Nanobody variants against an ArnR1-like winged helix protein from Pyrobaculum

The most distinctive residue at this site was a glutamate, a negative charge near the end of a helix, beside a patch of mostly hydrophobic side chains. It belongs to the target, an ArnR1-like winged helix-turn-helix domain-containing protein from Pyrobaculum.

Target sequence, possibly one domain of the protein: MKGSKSDLYIIYRLLKILKEKGPLSKTKLALYAYLNYQRAVKYLHYLQEACLVQIDKEVKITRRGLETLEKIEEVLRDLGLGS

Starting nanobody (VHH): QVQLVESGGGLVQPGGSLRLSCAASGFSPLYLLLQRMGWFRQAPGQGLEAVAAILTISGATYYADSVKGRFTISRDNSKNTLYLQMNSLRAEDTAVYYCAAGSWIGSRSLDDMDYWGQGTLVTVSS

The two are predicted to dock like this:
């Protein structure tokens, strides 16, 4: 099934790590997120398409990414899925 | 059941404006957050063309070159209605317009959509 609860949690985790730790290489970000590299890069392309991150030498969360992170946290909280 | 229902089509003169609406229902909040929604059109004898799209999660938008500066895609803050504001309409904009939604994650192309509306006809003629 495309677009699932686990996808949202992965997106949330990636954005949260970038907010807390600042710009990171794809490799370090994947390690912090407990993702293999290819999976992390796949999600990062989605996040870049959505304008939530900028990817150059390092991955950096955008202002839109920070606003979206807040939106995700609200949705998860309202559904009782946050922890 | 997820449903998409278009409205707002009709006959308009060149240079005129129309606003298309797409009422969306049956999405849970989490599922809706993961959607890419968009407008597609099909003119007589032609293939399906992606007109505009928006990612629910971020509000990021896409526009076909042929409509940039003339059309604006938006969503209601209530998150149940997608709009296409069409200004400076031309004869070549005549088509059946479809509202569509599909998962943003796992999509292989812009037209890889899971749900489609029935379409609404827009005719631009003198």
């Amino acid at each position: 099934m495309k677009g699932s609860k686990s996808d949202l949690y992965i997106i949330y985790r990636l954005l949260k790590i970038l907010k807390e730790k600042g710009p990171l290489s794809k490799t370090k970000l994947a390690l912090y997120a407990y993702l293999n590299y290819q999976r992390a890069v796949k999600y990062l392309h989605y996040l870049q398409e959505a304008c939530l991150v900028q990817i150059d030498k390092e991955v950096k969360i955008t202002r839109r990414g920070l606003e979206t992170l807040e939106k995700i946290e609200e949705v998860l909280r309202d559904l009782g899925l946050g922890s | 059941q997820v449903q998409l229902v278009e409205s707002g089509g009709g006959l308009v003169q060149p240079g005129g404006s129309l606003r298309l609406s797409c009422a969306a229902s049956g999405f849970s909040p989490l599922y809706l957050l993961l959607q890419r929604m968009g407008w597609f059109r099909q003119a007589p004898g032609q293939g399906l063309e992606a007109v505009a799209a928006i990612l629910t999660i971020s509000g990021a938008t896409y526009y076909a070159d042929s409509v940039k500066g003339r059309f604006t895609i938006s969503r209601d803050n209530s998150k149940n209605t997608l709009y296409l504001q069409m200004n400076s309409l031309r004869a070549e904009d005549t088509a059946v317009y479809y509202c569509a939604a599909g998962s943003w994650i796992g999509s292989r192309s812009l037209d890889d959509m899971d749900y489609w509306g029935q379409g609404t006809l827009v005719t631009v003629s003198s």

Every structure and outcome here reflects how a predictive model saw the interface, and none came from a lab. Numbering runs sequentially along each chain, with no antibody scheme.

That glutamate, target E49, began in a salt bridge with binder R36. CDR1 lay against the target's N-terminal helix, CDR2 sat around target A50, and CDR3 covered target I11 and Y46. A script chose the edits, and each mutant was built on and compared with the best design so far, the incumbent.

Mutant 1. W104L replaced a CDR3 tryptophan that rested against target I11, Y46, L47 and A50 and hydrogen-bonded to E49. Computed binding stayed about level, and the starting design remained the incumbent. The leucine touched only Y46, and the nanobody shifted. CDR3 gave up several other contacts, while binder L55 reached target E49 and binder I57 reached target Y46 and L52. These CDR2 gains may have offset the loss of the large ring.

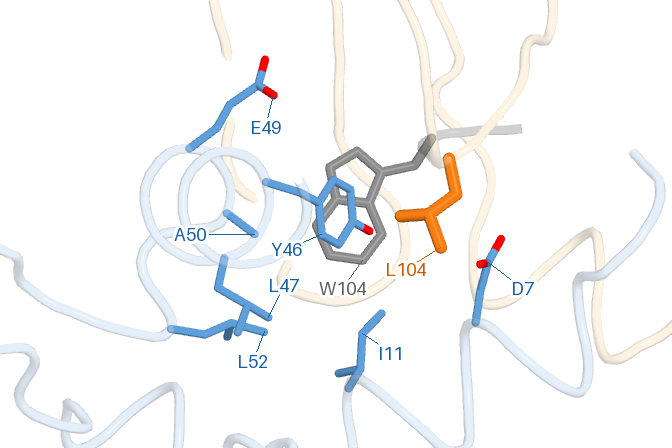
W104L with target D7, I11, Y46, L47, E49, A50 and L52, showing the old side chain in gray, the new one in orange and target residues in blue. In every panel, a dashed line is a polar contact in that particular model; only those that persist from model to model count as bonds in the text.

Mutant 2. S58T added a methyl group to a CDR2 serine that hydrogen-bonded to the backbone of target A50 and nestled among A50, L52 and R64. Predicted affinity fell sharply. The model could no longer place the nanobody reliably, so there were no new contacts to read. Threonine keeps the hydroxyl, which suggests that the trouble was a lack of room for its branch.

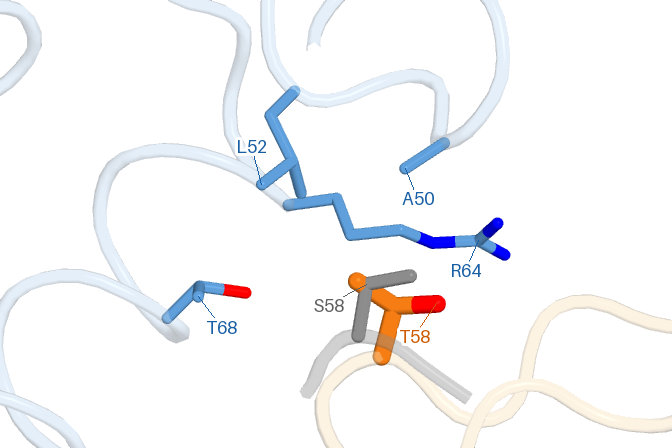
S58T beside target A50, L52, R64 and T68.

Mutant 3. I57Y changed the neighboring CDR2 residue, which leaned on target T68 and I72. Computed binding went far down, and no trustworthy binding arrangement emerged. A long, rigid ring with a polar tip probably could not fit where the compact isoleucine met the helix.

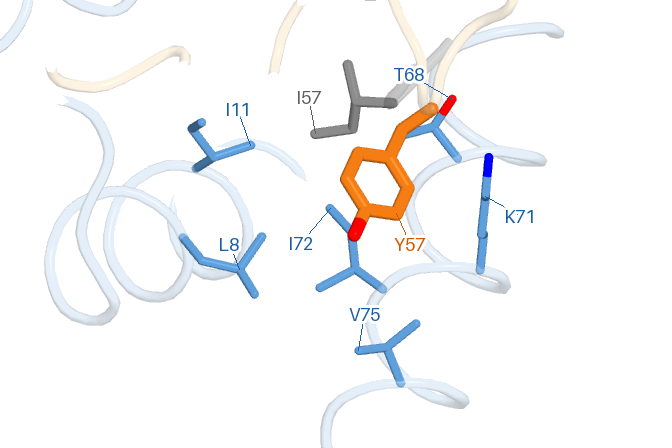
I57Y laid onto the earlier design's pose, with target L8, I11, T68, K71, I72 and V75.

Mutant 4. S58L put a hydrophobic side chain in place of the binder serine bonded to the target A50 backbone. This edit was expected to reduce affinity greatly, and it left the docking uncertain. Leucine has no hydroxyl and needs more space between target L52 and R64, and either difference could have mattered.

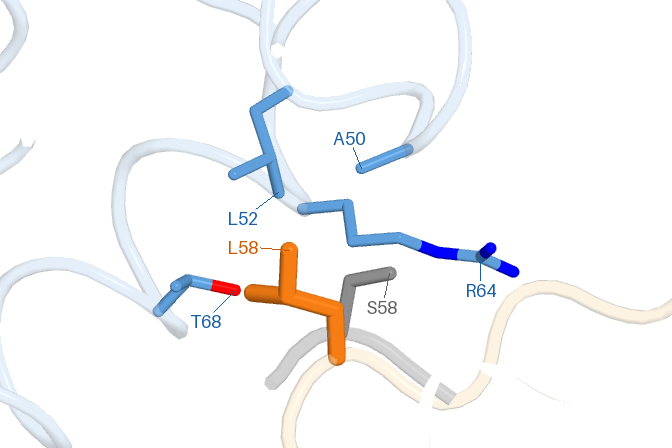
S58L with target A50, L52, R64 and T68.

Mutant 5. S107W enlarged a CDR3 serine that only grazed target K2 and Y46. A steep fall in predicted affinity followed, with no dependable placement of the nanobody. Such faint contacts do not explain it, though a bulky ring might have disturbed the loop that carries binder W104.

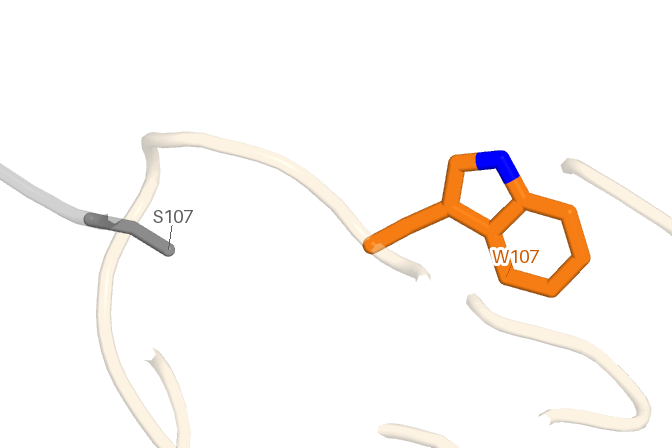
S107W laid onto the earlier design's pose, with no target residue near enough to draw.

Mutant 6. L34I swapped in an isomer at a CDR1 position that lay against target G3, S4 and L8. Computed binding dropped a long way, and the model did not settle on a complex. Size and hydrophobicity hardly changed, so shape was the likely cause. Isoleucine branches next to the backbone, which can strain a loop or crowd a close neighbor.

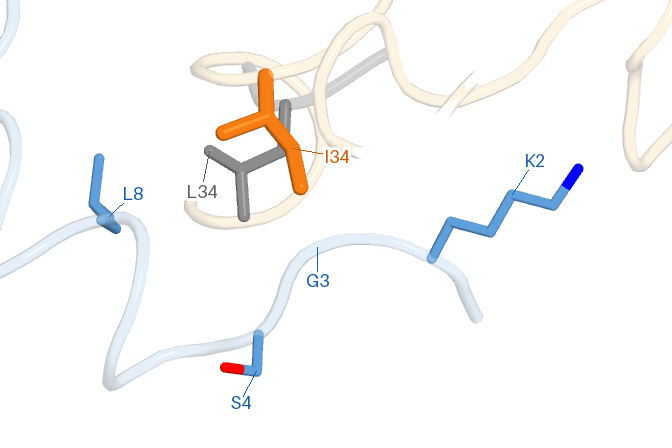
L34I near target K2, G3, S4 and L8.

Mutant 7. A60V extended a CDR2 alanine whose only partner was target A50. Predicted affinity rose, and this mutant became the incumbent. The valine kept A50 and also reached target C51 and R64. Elsewhere, binder L55 came against target E49, while the salt bridge from binder D112 to target K2 disappeared. The extra methyl groups plausibly filled spare room where the target helix ends in a loop.

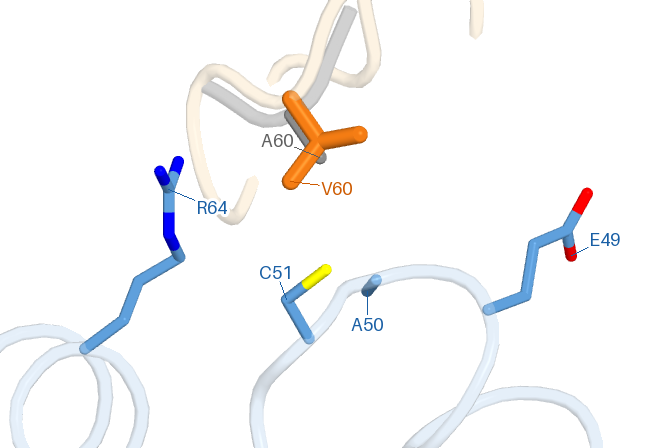
A60V with target E49, A50, C51 and R64.

Mutant 8. S107D put a negative charge on the CDR3 serine, which now just brushed target Y46. Computed binding went down. The aspartate found no lasting partner, although binder L34 and S103 regained contacts with the target's N-terminus. The contacts leave the decline unexplained. As with tryptophan here, an effect on the loop's own shape was possible.

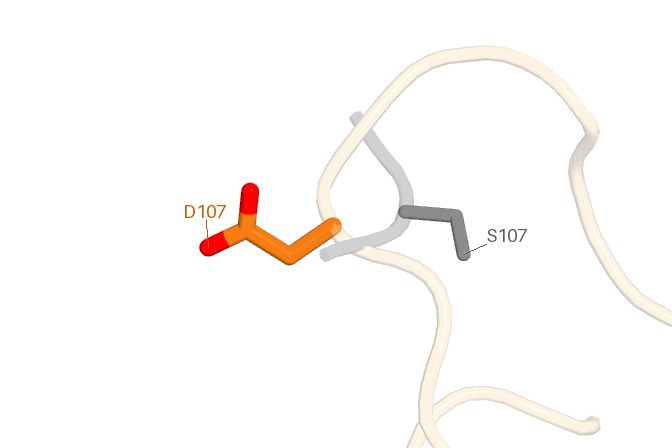
S107D, with no target residue close enough to appear.

Mutant 9. I105Y replaced a CDR3 isoleucine that touched target D7, I11 and Y46. The edit was expected to enhance affinity and was carried forward with A60V. The tyrosine left those partners and lay against target K42. Binder L55 gained target Y46, and binder V60 lost target R64. An aromatic ring can sit well along the carbon chain of a lysine, but the benefit may equally have come from the adjustment around Y46.

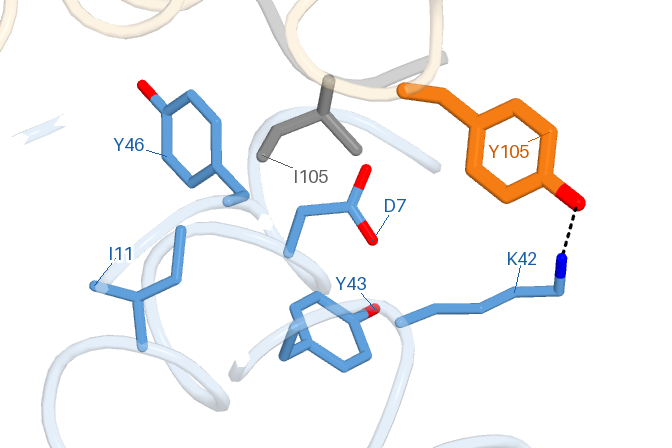
I105Y among target D7, I11, K42, Y43 and Y46.

Mutant 10. S58W placed the largest side chain at the CDR2 serine, which still held target A50 and L52 and now also bonded to target R64 through its own backbone. Predicted affinity plunged, and the complex could not be modelled with confidence. An indole ring was probably much too large for a space that suited serine.

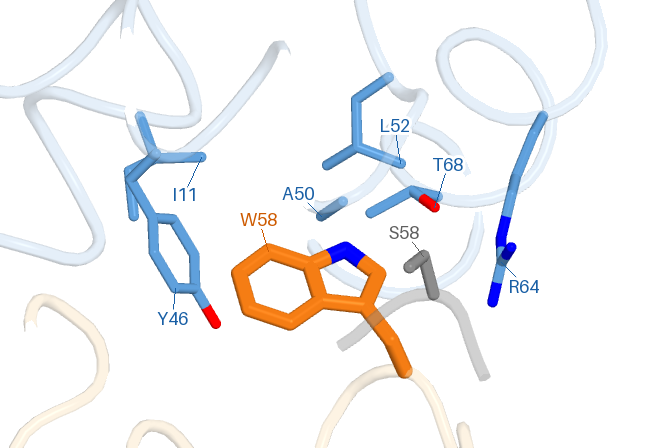
S58W with target I11, Y46, A50, L52, R64 and T68.

Mutant 11. S58M put a flexible, unbranched chain in the same spot among target A50, L52 and R64. Computed binding again went down heavily, leaving no reliable contacts to inspect. Flexibility apparently could not make up for the added length and the missing hydroxyl.

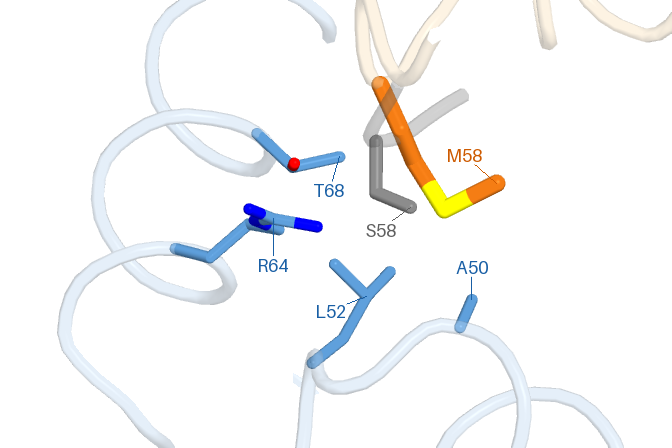
S58M next to target A50, L52, R64 and T68.

Mutant 12. L30V shortened a CDR1 leucine that sat on target S4, K5 and L8. Computed binding went up, so the edit joined A60V/I105Y in the incumbent. Valine kept the same partners, and binder L34 came into contact with target L8. The smaller side chain may have let CDR1 settle more snugly against the N-terminal helix.

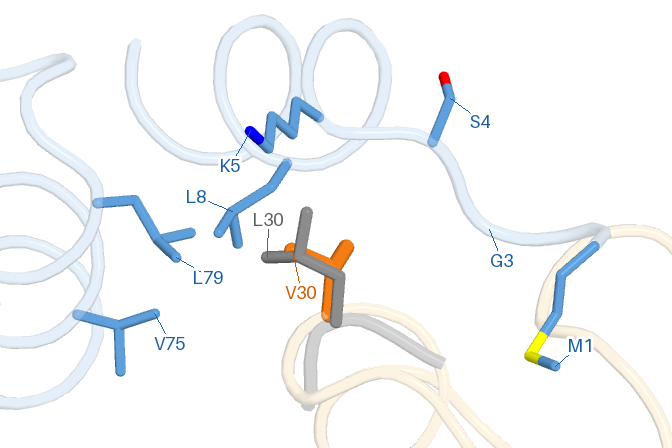
L30V with target M1, G3, S4, K5, L8, V75 and L79.

Mutant 13. R108P removed a CDR3 arginine that lay along target E49 and formed a salt bridge with it. Predicted affinity fell. The proline touched target H45 instead, and binder V60 regained target R64, but binder L55 lost target Y46 and binder Y105 lost target K42. Losing the charge pair was the simplest explanation, although proline also restricts the backbone.

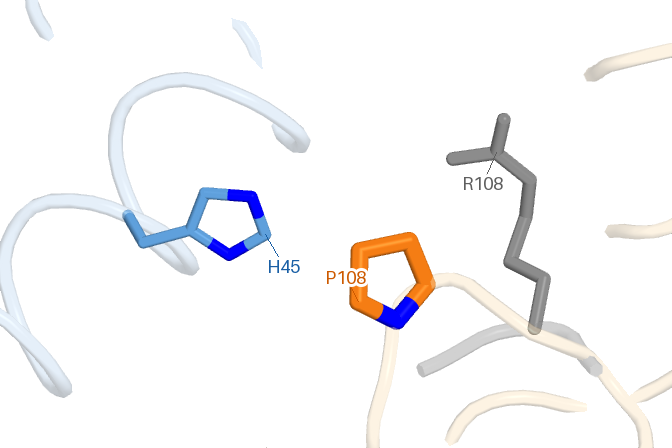
R108P beside target H45, with the old binder laid onto the new pose.

Mutant 14. T56V exchanged a hydroxyl for a methyl group at a CDR2 position that had no persistent target contact in the incumbent. Predicted affinity rose, making L30V/T56V/A60V/I105Y the incumbent. The valine had no regular partner either, but the interface changed around it. Binder I57 traded target T68 for I11, binder L34 gained target S4 and lost a backbone hydrogen bond to Y46, and binder L33 left target V75. The backbone of binder Y105 also bonded to target K42. The effect was presumably indirect, perhaps through the way CDR2 presented I57.

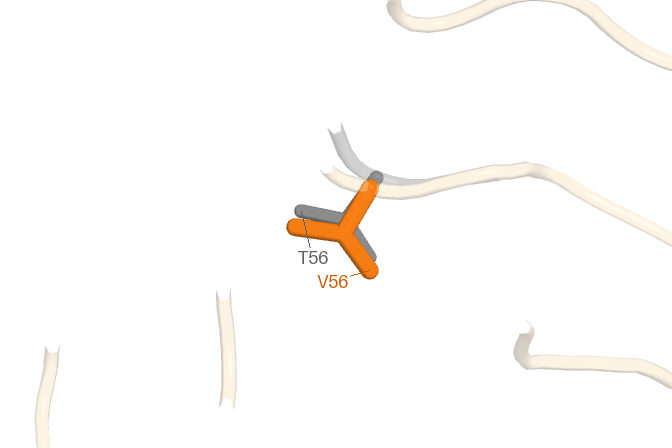
T56V, with no target residue within drawing range.

Mutant 15. R36N made a short, neutral residue of the CDR1 arginine paired with target E49. The result was a large drop in computed binding. Asparagine made no stable contact with the target. Binder V30, Y62 and W104 lost their packing against target S4, E49 and K42, respectively, while new contacts appeared at target G3 and T68. The position likely needed the reach and charge of arginine to engage the glutamate.

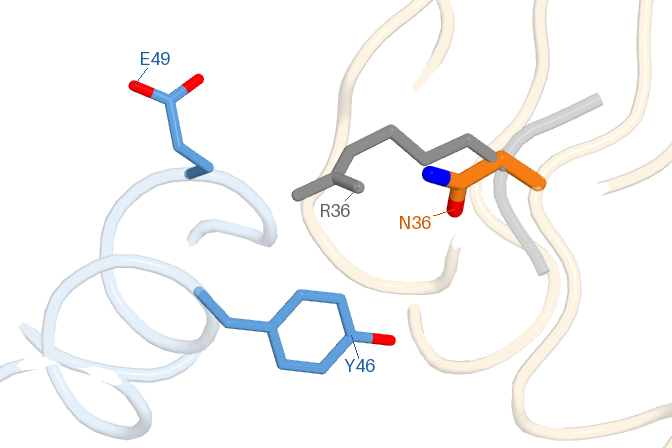
R36N with target Y46 and E49.

Mutant 16. R108A cut back the other arginine bridging to target E49, the one in CDR3. It was expected to reduce affinity severely. Alanine held nothing on the target, and the nanobody moved, breaking the bridge from binder R36 to E49 as well. Binder L55 and I57 lost target E49 and Y46, respectively, and contacts gained at target R64, T68 and V75 evidently did not compensate. Together with the proline result, this suggested that R108 helped hold the binder in register around the glutamate.

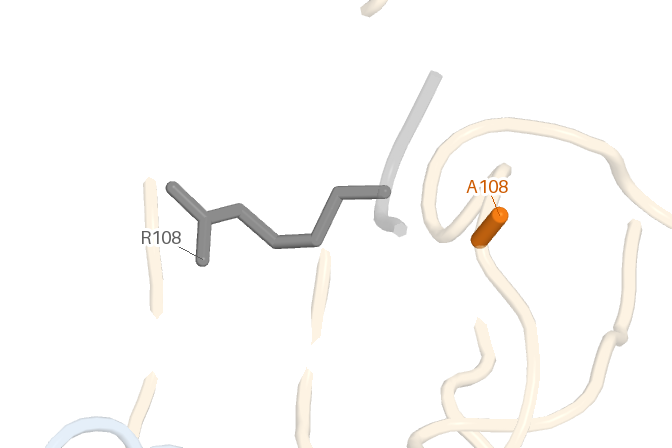
R108A with the old binder laid onto the new pose and no target residue near enough to show.

Mutant 17. S58E brought a negative charge to the CDR2 serine that touched target L52 and hydrogen-bonded with A50 and R64. Predicted affinity fell steeply, and no convincing bound arrangement was found. Glutamate can pair with arginine, but having R64 nearby did not rescue it. Like the other replacements for this serine, it was probably too big.

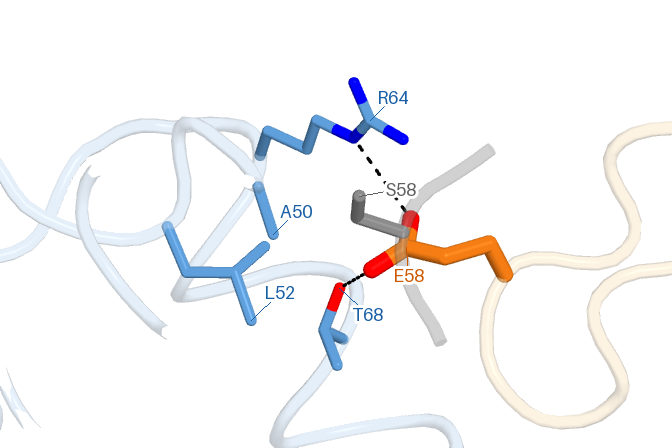
S58E alongside target A50, L52, R64 and T68.

The best design overall was mutant 14, carrying L30V/T56V/A60V/I105Y. Its computed binding was far above that of the start, and its interface was predicted with confidence.

Final sequence: QVQLVESGGGLVQPGGSLRLSCAASGFSPVYLLLQRMGWFRQAPGQGLEAVAAILVISGVTYYADSVKGRFTISRDNSKNTLYLQMNSLRAEDTAVYYCAAGSWYGSRSLDDMDYWGQGTLVTVSS

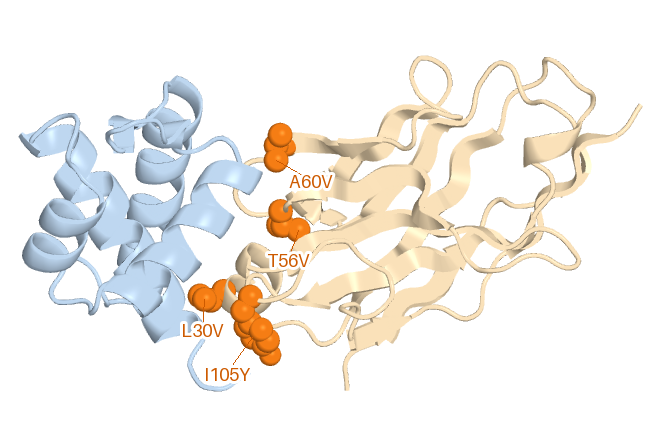
The whole final complex, with the target in pale blue, the binder in pale orange and the side chains that differ from the start as orange spheres.

The predictions favored a binder that surrounded target E49 with long, positive side chains. Binder R36 and R108 both formed salt bridges to it, with binder L55 and Y62 packed alongside. They also favored serine at binder position 58, where a small hydroxyl-bearing residue could bond to the target A50 backbone and fit between L52 and R64.

Around these polar anchors, the predictions preferred modest aliphatic side chains on the binder: I57 against target I11, Y46 and L52, V60 against target A50 and C51, and V30 and L34 on the N-terminal helix. Valine was also preferred to threonine at position 56, apparently for indirect reasons. In CDR3, tyrosine at 105 was favored beside target K42. Binder W104 ended up spanning target D7, K42, Y43 and Y46, although leucine had done about as well in the starting design.

For predicted affinity, the things to avoid were removing either arginine, enlarging S58 even by a methyl group, putting tyrosine at 57 or isoleucine at 34, and placing tryptophan or aspartate at 107, however little that serine seemed to touch.